The surface that the binder covered lay on a cysteine-rich secretory protein family protein from Corynebacterium. It comprised an extended strand near the target's amino terminus and a neighbouring patch of strand, loops and helix, where aromatic side chains sat among charged ones.

Target sequence: MFSLRTATKTLSITALTAALIATPAHAASAASCSDSNISDVVRLTNEYRATNGLSAVECDESMTRDSQKWADHMRKTGEFEHYNGGNFSENIDWRGGKATPNQVVNDWIESPGHRANMLDSDVSIIGVGWSQDPEKGTYAVQRFW

Starting minibinder, 63 residues: DPDENLVSLWADFKHDGRDYEALVVYYRGDPENAVVTAYNEDGRQVDLPSSLIRELIAYIASL

A model of the two together, with the target as the first chain:
Amino acid sequence: MFSLRTATKTLSITALTAALIATPAHAASAASCSDSNISDVVRLTNEYRATNGLSAVECDESMTRDSQKWADHMRKTGEFEHYNGGNFSENIDWRGGKATPNQVVNDWIESPGHRANMLDSDVSIIGVGWSQDPEKGTYAVQRFW
Amino acid sequence: DPDENLVSLWADFKHDGRDYEALVVYYRGDPENAVVTAYNEDGRQVDLPSSLIRELIAYIASL
Repeated sequence: MFSLRTATKTLSITALTAALIATPAHAASAASCSDSNISDVVRLTNEYRATNGLSAVECDESMTRDSQKWADHMRKTGEFEHYNGGNFSENIDWRGGKATPNQVVNDWIESPGHRANMLDSDVSIIGVGWSQDPEKGTYAVQRFW
Repeated sequence: DPDENLVSLWADFKHDGRDYEALVVYYRGDPENAVVTAYNEDGRQVDLPSSLIRELIAYIASL
């Protein structure tokens, strides 16, 4: 069994030993289908499906919240793995730095397995997670059911 | 940016009862041609069986 984690190029900045995250508690930042990056991934996915003769998938708020939790988990831990235990199909991506939805969706389109998930004619809903920061990069999750 | 297209992953795994970690580097979209550098528990570089390397690359390609 392999366990994967991203290898960031950031030099280990151990000067953060006493850094307390003093960010204001933005605890209500639950992901939503209306968040701009999530909305862009959904739009780009549906544009690609349309060019392939498929109907649009509908963004589901619950699946998006769960996809966001997984993206956040990967960003916080550095793990790069599929979620275990869901009945949905899943695409994940990681890019160093602050990636755009277009870059991430194009990564999936250019990968046969990921592309197949996007073009599955039997799915009708999509959930999206989008977790990024300057040091750990961008972790994206795309789920279909 | 040439670094933009490289993917670098650490893989942790157990083989024959021992722990290893391997650095896997490949161009985005081309994991089949990854370069794999493995280290044993002491941090020393070691060679792994070709079949194990192929399993690792296949796993990465499935993500």

All structures described here, and every gain, loss or neutral effect, were computed rather than measured.

The binder's first strand paired with the target's, with Ser8, Trp10 and Asp12 making backbone hydrogen bonds to target Ala7, Arg5 and Ser3. Its helix lay against target Phe2 and Leu4, and its loop residue Arg28 formed salt bridges with target Asp93 and Asp107. Each mutant was made from, and compared with, the best design so far, called the incumbent.

Within the binder, Ser8Ile and Glu21Asp together decreased predicted affinity for the target. Ser8 had paired with target Ala7, and Glu21, on the second strand, had formed a salt bridge with target Arg5. The mutant could not be placed reliably. The shorter aspartate may have reached the arginine less easily, but the two replacements were not separated.

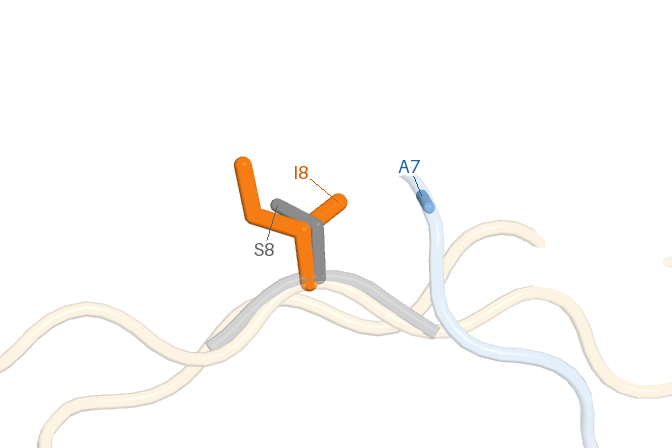
Ser8Ile beside target Ala7, with the old side chain gray, the new one orange and the target blue. Throughout, dashed lines are the polar contacts of just the one model drawn; the description keeps to bonds found in a majority of the models.

In the model, Asp3Lys appeared to leave the binder far worse at binding. Asp3, in the opening loop, had only grazed target Lys9, and no dependable complex emerged with lysine in its place. Repulsion between positive charges was a possible cause, although so faint a contact hardly explained so large a loss.

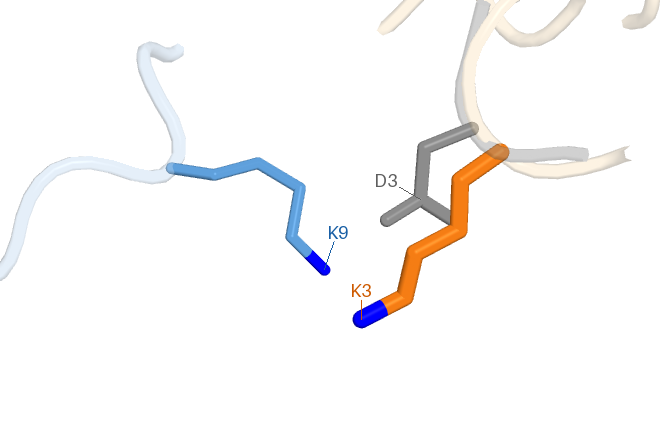
Asp3Lys, overlaid on the earlier design's pose, near target Lys9.

Had the binder taken on Leu56Val, the expected result would have been a loss of binding. Leu56 had rested against target Phe2 from the helix, whereas the mutant's position on the target was uncertain. Valine is shorter and less comfortable in helices, and either property could have loosened the fit around the ring.

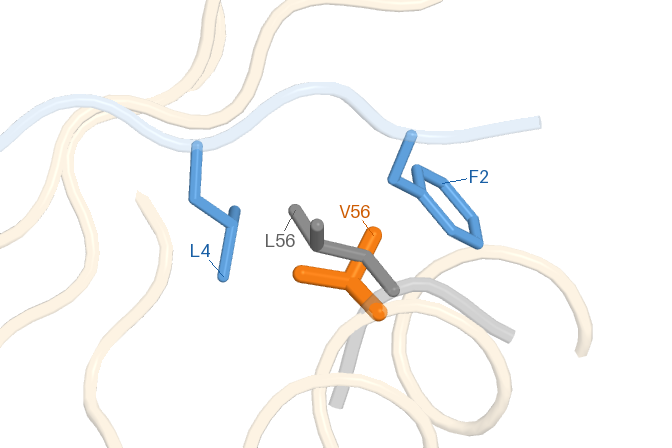
Leu56Val with target Phe2 and Leu4.

The Glu4Ser replacement increased the binder's predicted affinity. Glu4, in the opening loop, had merely brushed target Arg95 and Gln103, while Ser4 made a backbone hydrogen bond to Arg95. Binder Pro2 also gained a backbone bond to Arg95 and settled against target Gly96 and Gly97, although binder Val7 lost its packing with target Trp94. The smaller side chain probably let the loop lie closer. This mutant became the incumbent.

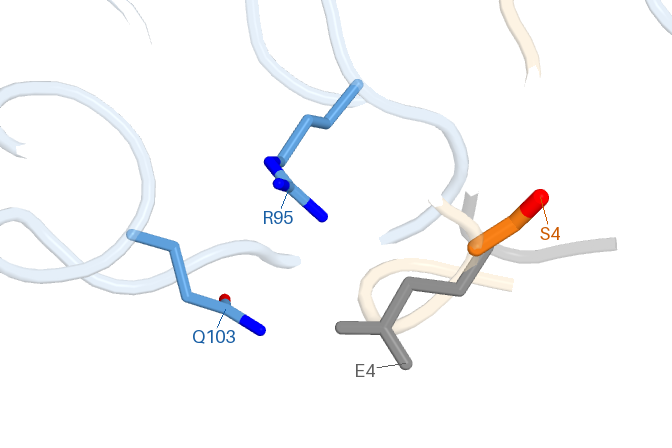
Glu4Ser with target Arg95 and Gln103.

As modelled, Trp10Leu with Asn40Asp left the binder far worse at binding. Trp10 had paired its backbone with target Arg5 and lain against both Arg5 and Ala7, while Asn40, in a loop, had no lasting target contact. The mutant found no convincing placement. Loss of the broad indole ring was a plausible cause, though this pair alone could not establish it.

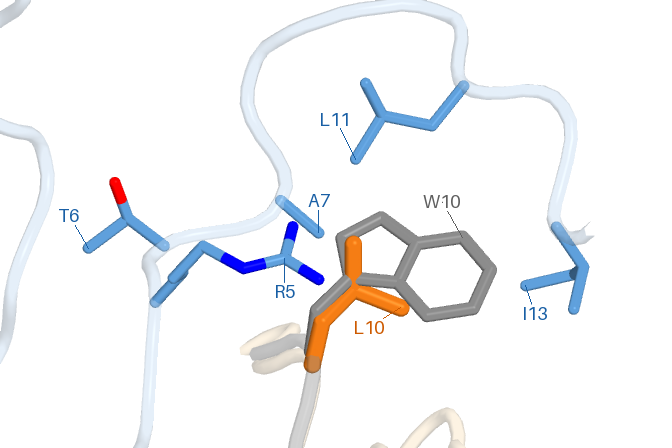
Trp10Leu among target Arg5, Thr6, Ala7, Leu11 and Ile13.

Taking on Trp10Gln and Leu56Tyr was predicted to bring a large loss of binding. One replacement removed the ring that covered target Arg5 and Ala7, and the other put a bulkier group where leucine had met target Phe2. No trustworthy complex resulted, and either change could have been responsible.

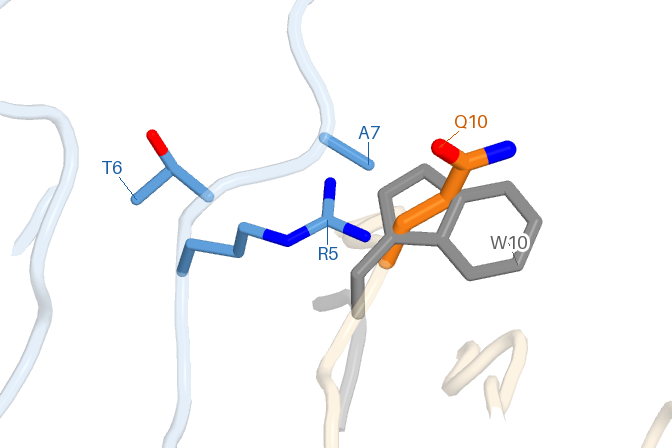
Trp10Gln, superimposed on the earlier design's pose, with target Arg5, Thr6 and Ala7.

On its own, Trp10Glu greatly decreased computed affinity. Glutamate might in principle have attracted target Arg5, yet the binder no longer docked in a definite way. This single replacement suggested that the position needed tryptophan's flat surface against the arginine and target Ala7, a reading that also fitted the leucine and glutamine mutants.

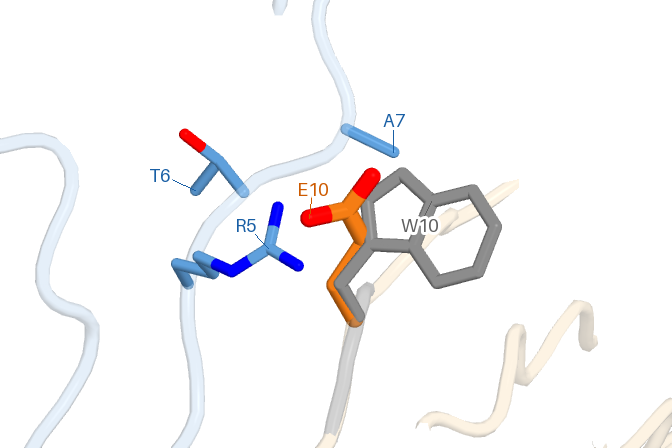
Trp10Glu, laid over the earlier design's pose, with target Arg5, Thr6 and Ala7.

In the model, Tyr27Asp appeared to leave the binder little better or worse at binding. Neither side chain at this second-strand position touched the target consistently, which fitted the neutral result, although binder Leu63 lost its packing against target His82. The replacement was not kept.

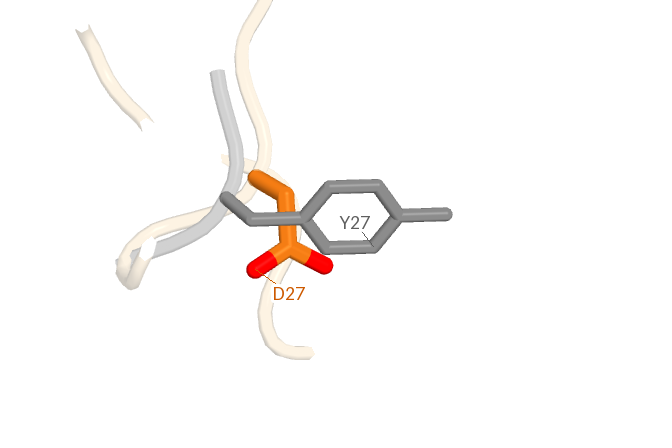
Tyr27Asp, with no target residue near enough to draw.

Had the binder acquired Ser4Glu and Leu9Arg, the predicted result would have been a severe loss of binding. The first undid the serine whose backbone bonded to target Arg95. The second put a charge where Leu9, on the first strand, had nestled against target Thr6 and Phe80. The bound arrangement became uncertain. Burying arginine is generally costly, but its effect could not be separated from that of the reversion.

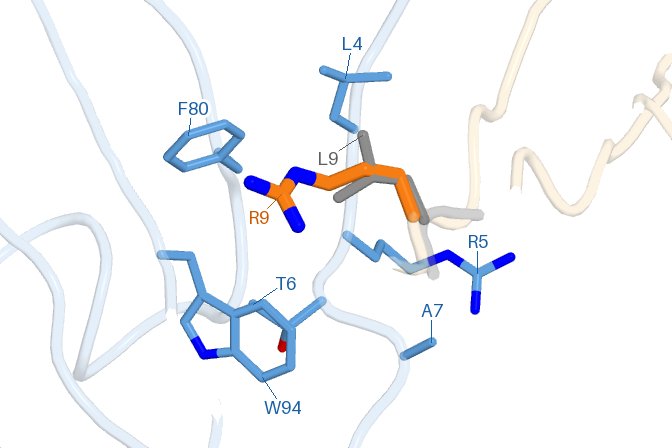
Leu9Arg among target Leu4, Arg5, Thr6, Ala7, Phe80 and Trp94.

Within the binder, Tyr59Trp sharply decreased predicted affinity. From the helix, Tyr59 had pressed against target Phe2, Leu4 and Glu81 and hydrogen-bonded to Glu81. The tryptophan mutant had no reliable placement. Its larger ring, lacking the hydroxyl, presumably could not reproduce that combination of close packing and polar contact.

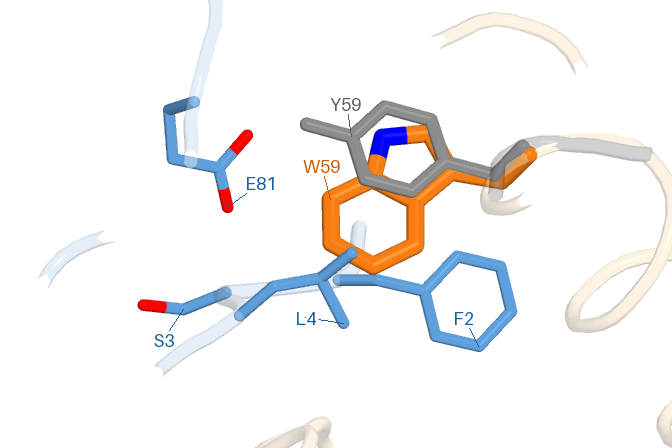
Tyr59Trp, overlaid on the earlier design's pose, with target Phe2, Ser3, Leu4 and Glu81.

As modelled, Gly29Ser with Leu63Phe left the binder worse at binding. Gly29, in a loop, had skimmed target Glu110, and serine made no stable contact. At the chain's end, Phe63 kept leucine's packing with target Leu4, Phe80, His82 and Ile92 and added Glu81. However, binder residues 62 and 63 lost their backbone hydrogen bonds to His82, and binder Tyr59 lost its packing with Glu81. The ring may have displaced the end of the helix, though a contribution from Ser29 was not excluded.

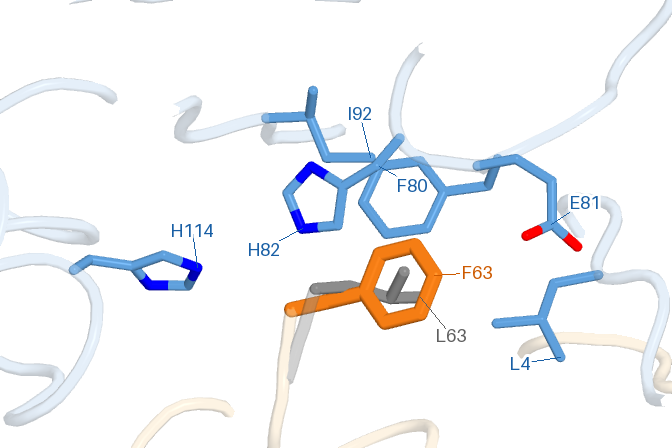
Leu63Phe among target Leu4, Phe80, Glu81, His82, Ile92 and His114.

Adopting Asn5Ile and Ser8Lys was expected to cause a large loss of binding. Asn5, in the opening loop, had hydrogen-bonded to target Arg95, which an isoleucine side chain cannot do. Lys8 brought positive charge to the position paired with target Ala7, near target Lys9. Either could have mattered, and the modelled complex was too uncertain to distinguish them.

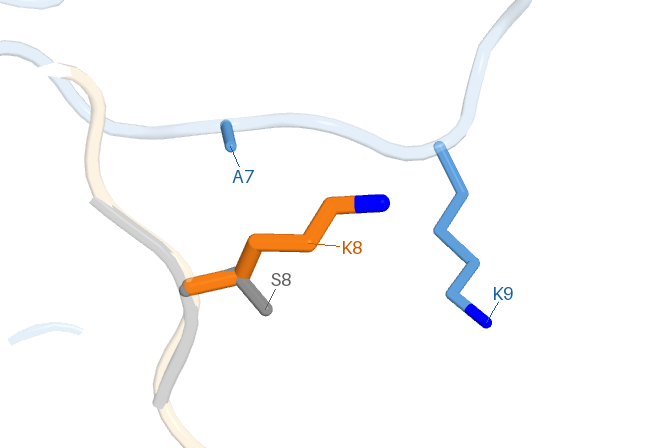
Ser8Lys, superimposed on the earlier design's pose, with target Ala7 and Lys9.

By itself, Asn40Asp did not appreciably alter predicted affinity. Neither loop residue held a target contact, although binder Leu63 lost its packing with target Ile92. The incumbent stayed, and the result pointed to Trp10Leu as the damaging member of the earlier pair.

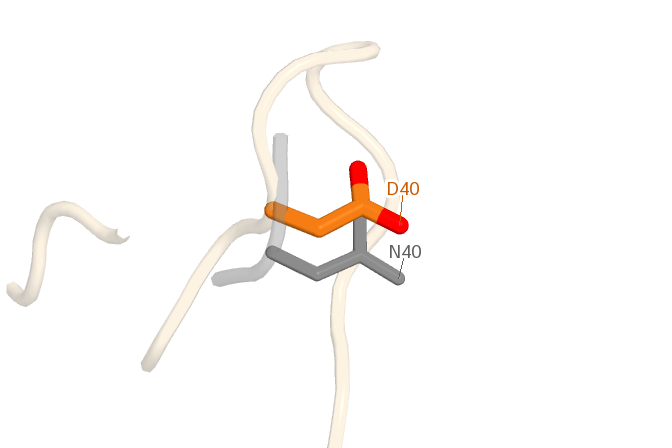
Asn40Asp, with no target residue within drawing distance.

In the model, Ser8Pro with Asn40Asp appeared to leave the binder better at binding. Pro8 kept the backbone bond to target Ala7, which proline can accept through its carbonyl, and added packing against Ala7 and target Trp94. Asp40 still made no steady contact, and binder Leu63 lost its packing with target His82 and Ile92. Because Asn40Asp alone had been neutral, the gain probably came from the proline ring. Both replacements passed into the new incumbent.

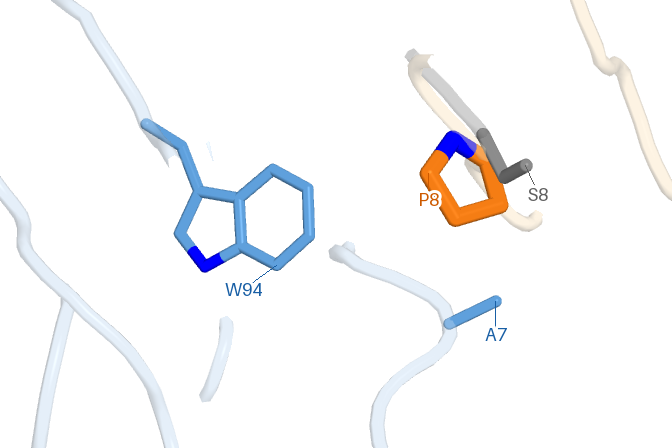
Ser8Pro with target Ala7 and Trp94.

Had the binder taken on Pro8Tyr, the computed result would have been a large loss of binding. Tyr8 retained the backbone bond to target Ala7 but gave up the packing against Ala7 and Trp94. The site apparently suited proline's compact, rigid ring, and a larger side chain was no substitute.

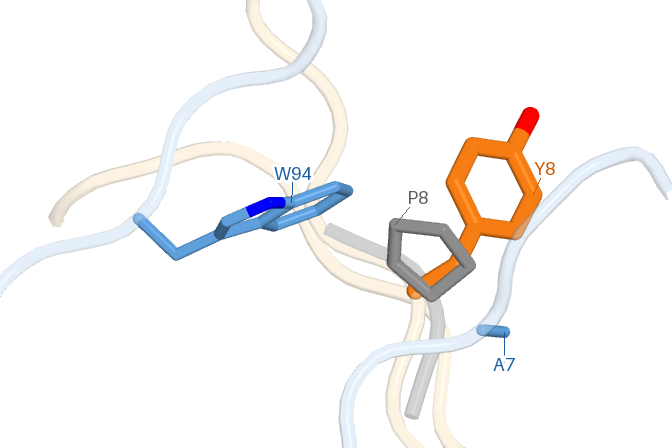
Pro8Tyr with target Ala7 and Trp94.

Made in the incumbent carrying Pro8 and Asp40, Tyr27Asp increased predicted affinity. Position 27 again had no persistent target contact before or after. Elsewhere, binder Val7 regained target Trp94, and binder Leu63 gained packing with target Glu81 and His82 while losing Leu4 and its backbone bond to His114. The effect seemed indirect, and the contacts did not explain why a previously neutral replacement now helped. It was kept.

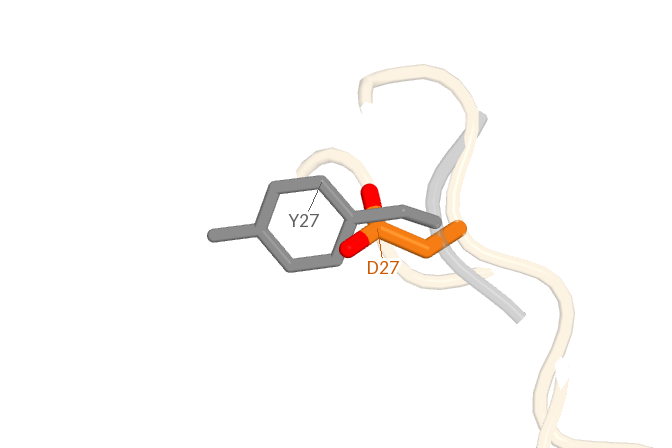
Tyr27Asp, with no target residue close enough to appear.

The best design overall thus carried Glu4Ser, Ser8Pro, Tyr27Asp and Asn40Asp. It was predicted to bind far better than the starting design, with a confidently modelled interface.

Final sequence: DPDSNLVPLWADFKHDGRDYEALVVYDRGDPENAVVTAYDEDGRQVDLPSSLIRELIAYIASL

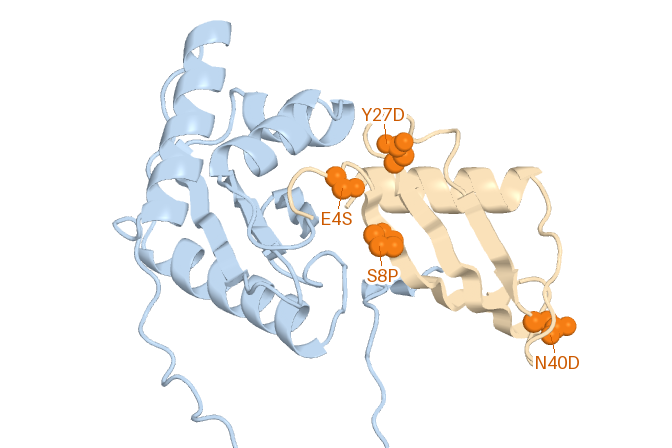
The whole final complex, with the target pale blue, the binder pale orange and the side chains that differ from the start as orange spheres.

The predictions favored a binder strand paired with the target from Ser3 to Ala7, bearing a compact proline at position 8 against target Trp94 and a tryptophan at 10 across target Arg5 and Ala7. On the helix, they favored leucine at 56 against target Phe2 and tyrosine at 59, which both packed with and hydrogen-bonded to target Glu81. In the opening loop, they preferred a small serine at 4, with the backbone bonding to target Arg95. Aspartate at 27 helped only in the later background.

Other binder positions carried contacts but were changed only in pairs, so the case for them was weaker: hydrophobic leucines at 9 and 63 against target Phe80, a polar Asn5 at target Arg95, and an acidic Glu21 at target Arg5. The salt bridges from binder Asp12 and Arg28 remained in the final design but were never tested.

The clearest things to avoid, by these predictions, were lysine at binder position 3, tyrosine at 8, removal of the ring at 10, valine at 56 and tryptophan at 59. At the packed positions, the models favored side chains that matched the local shape over those that simply added bulk or charge.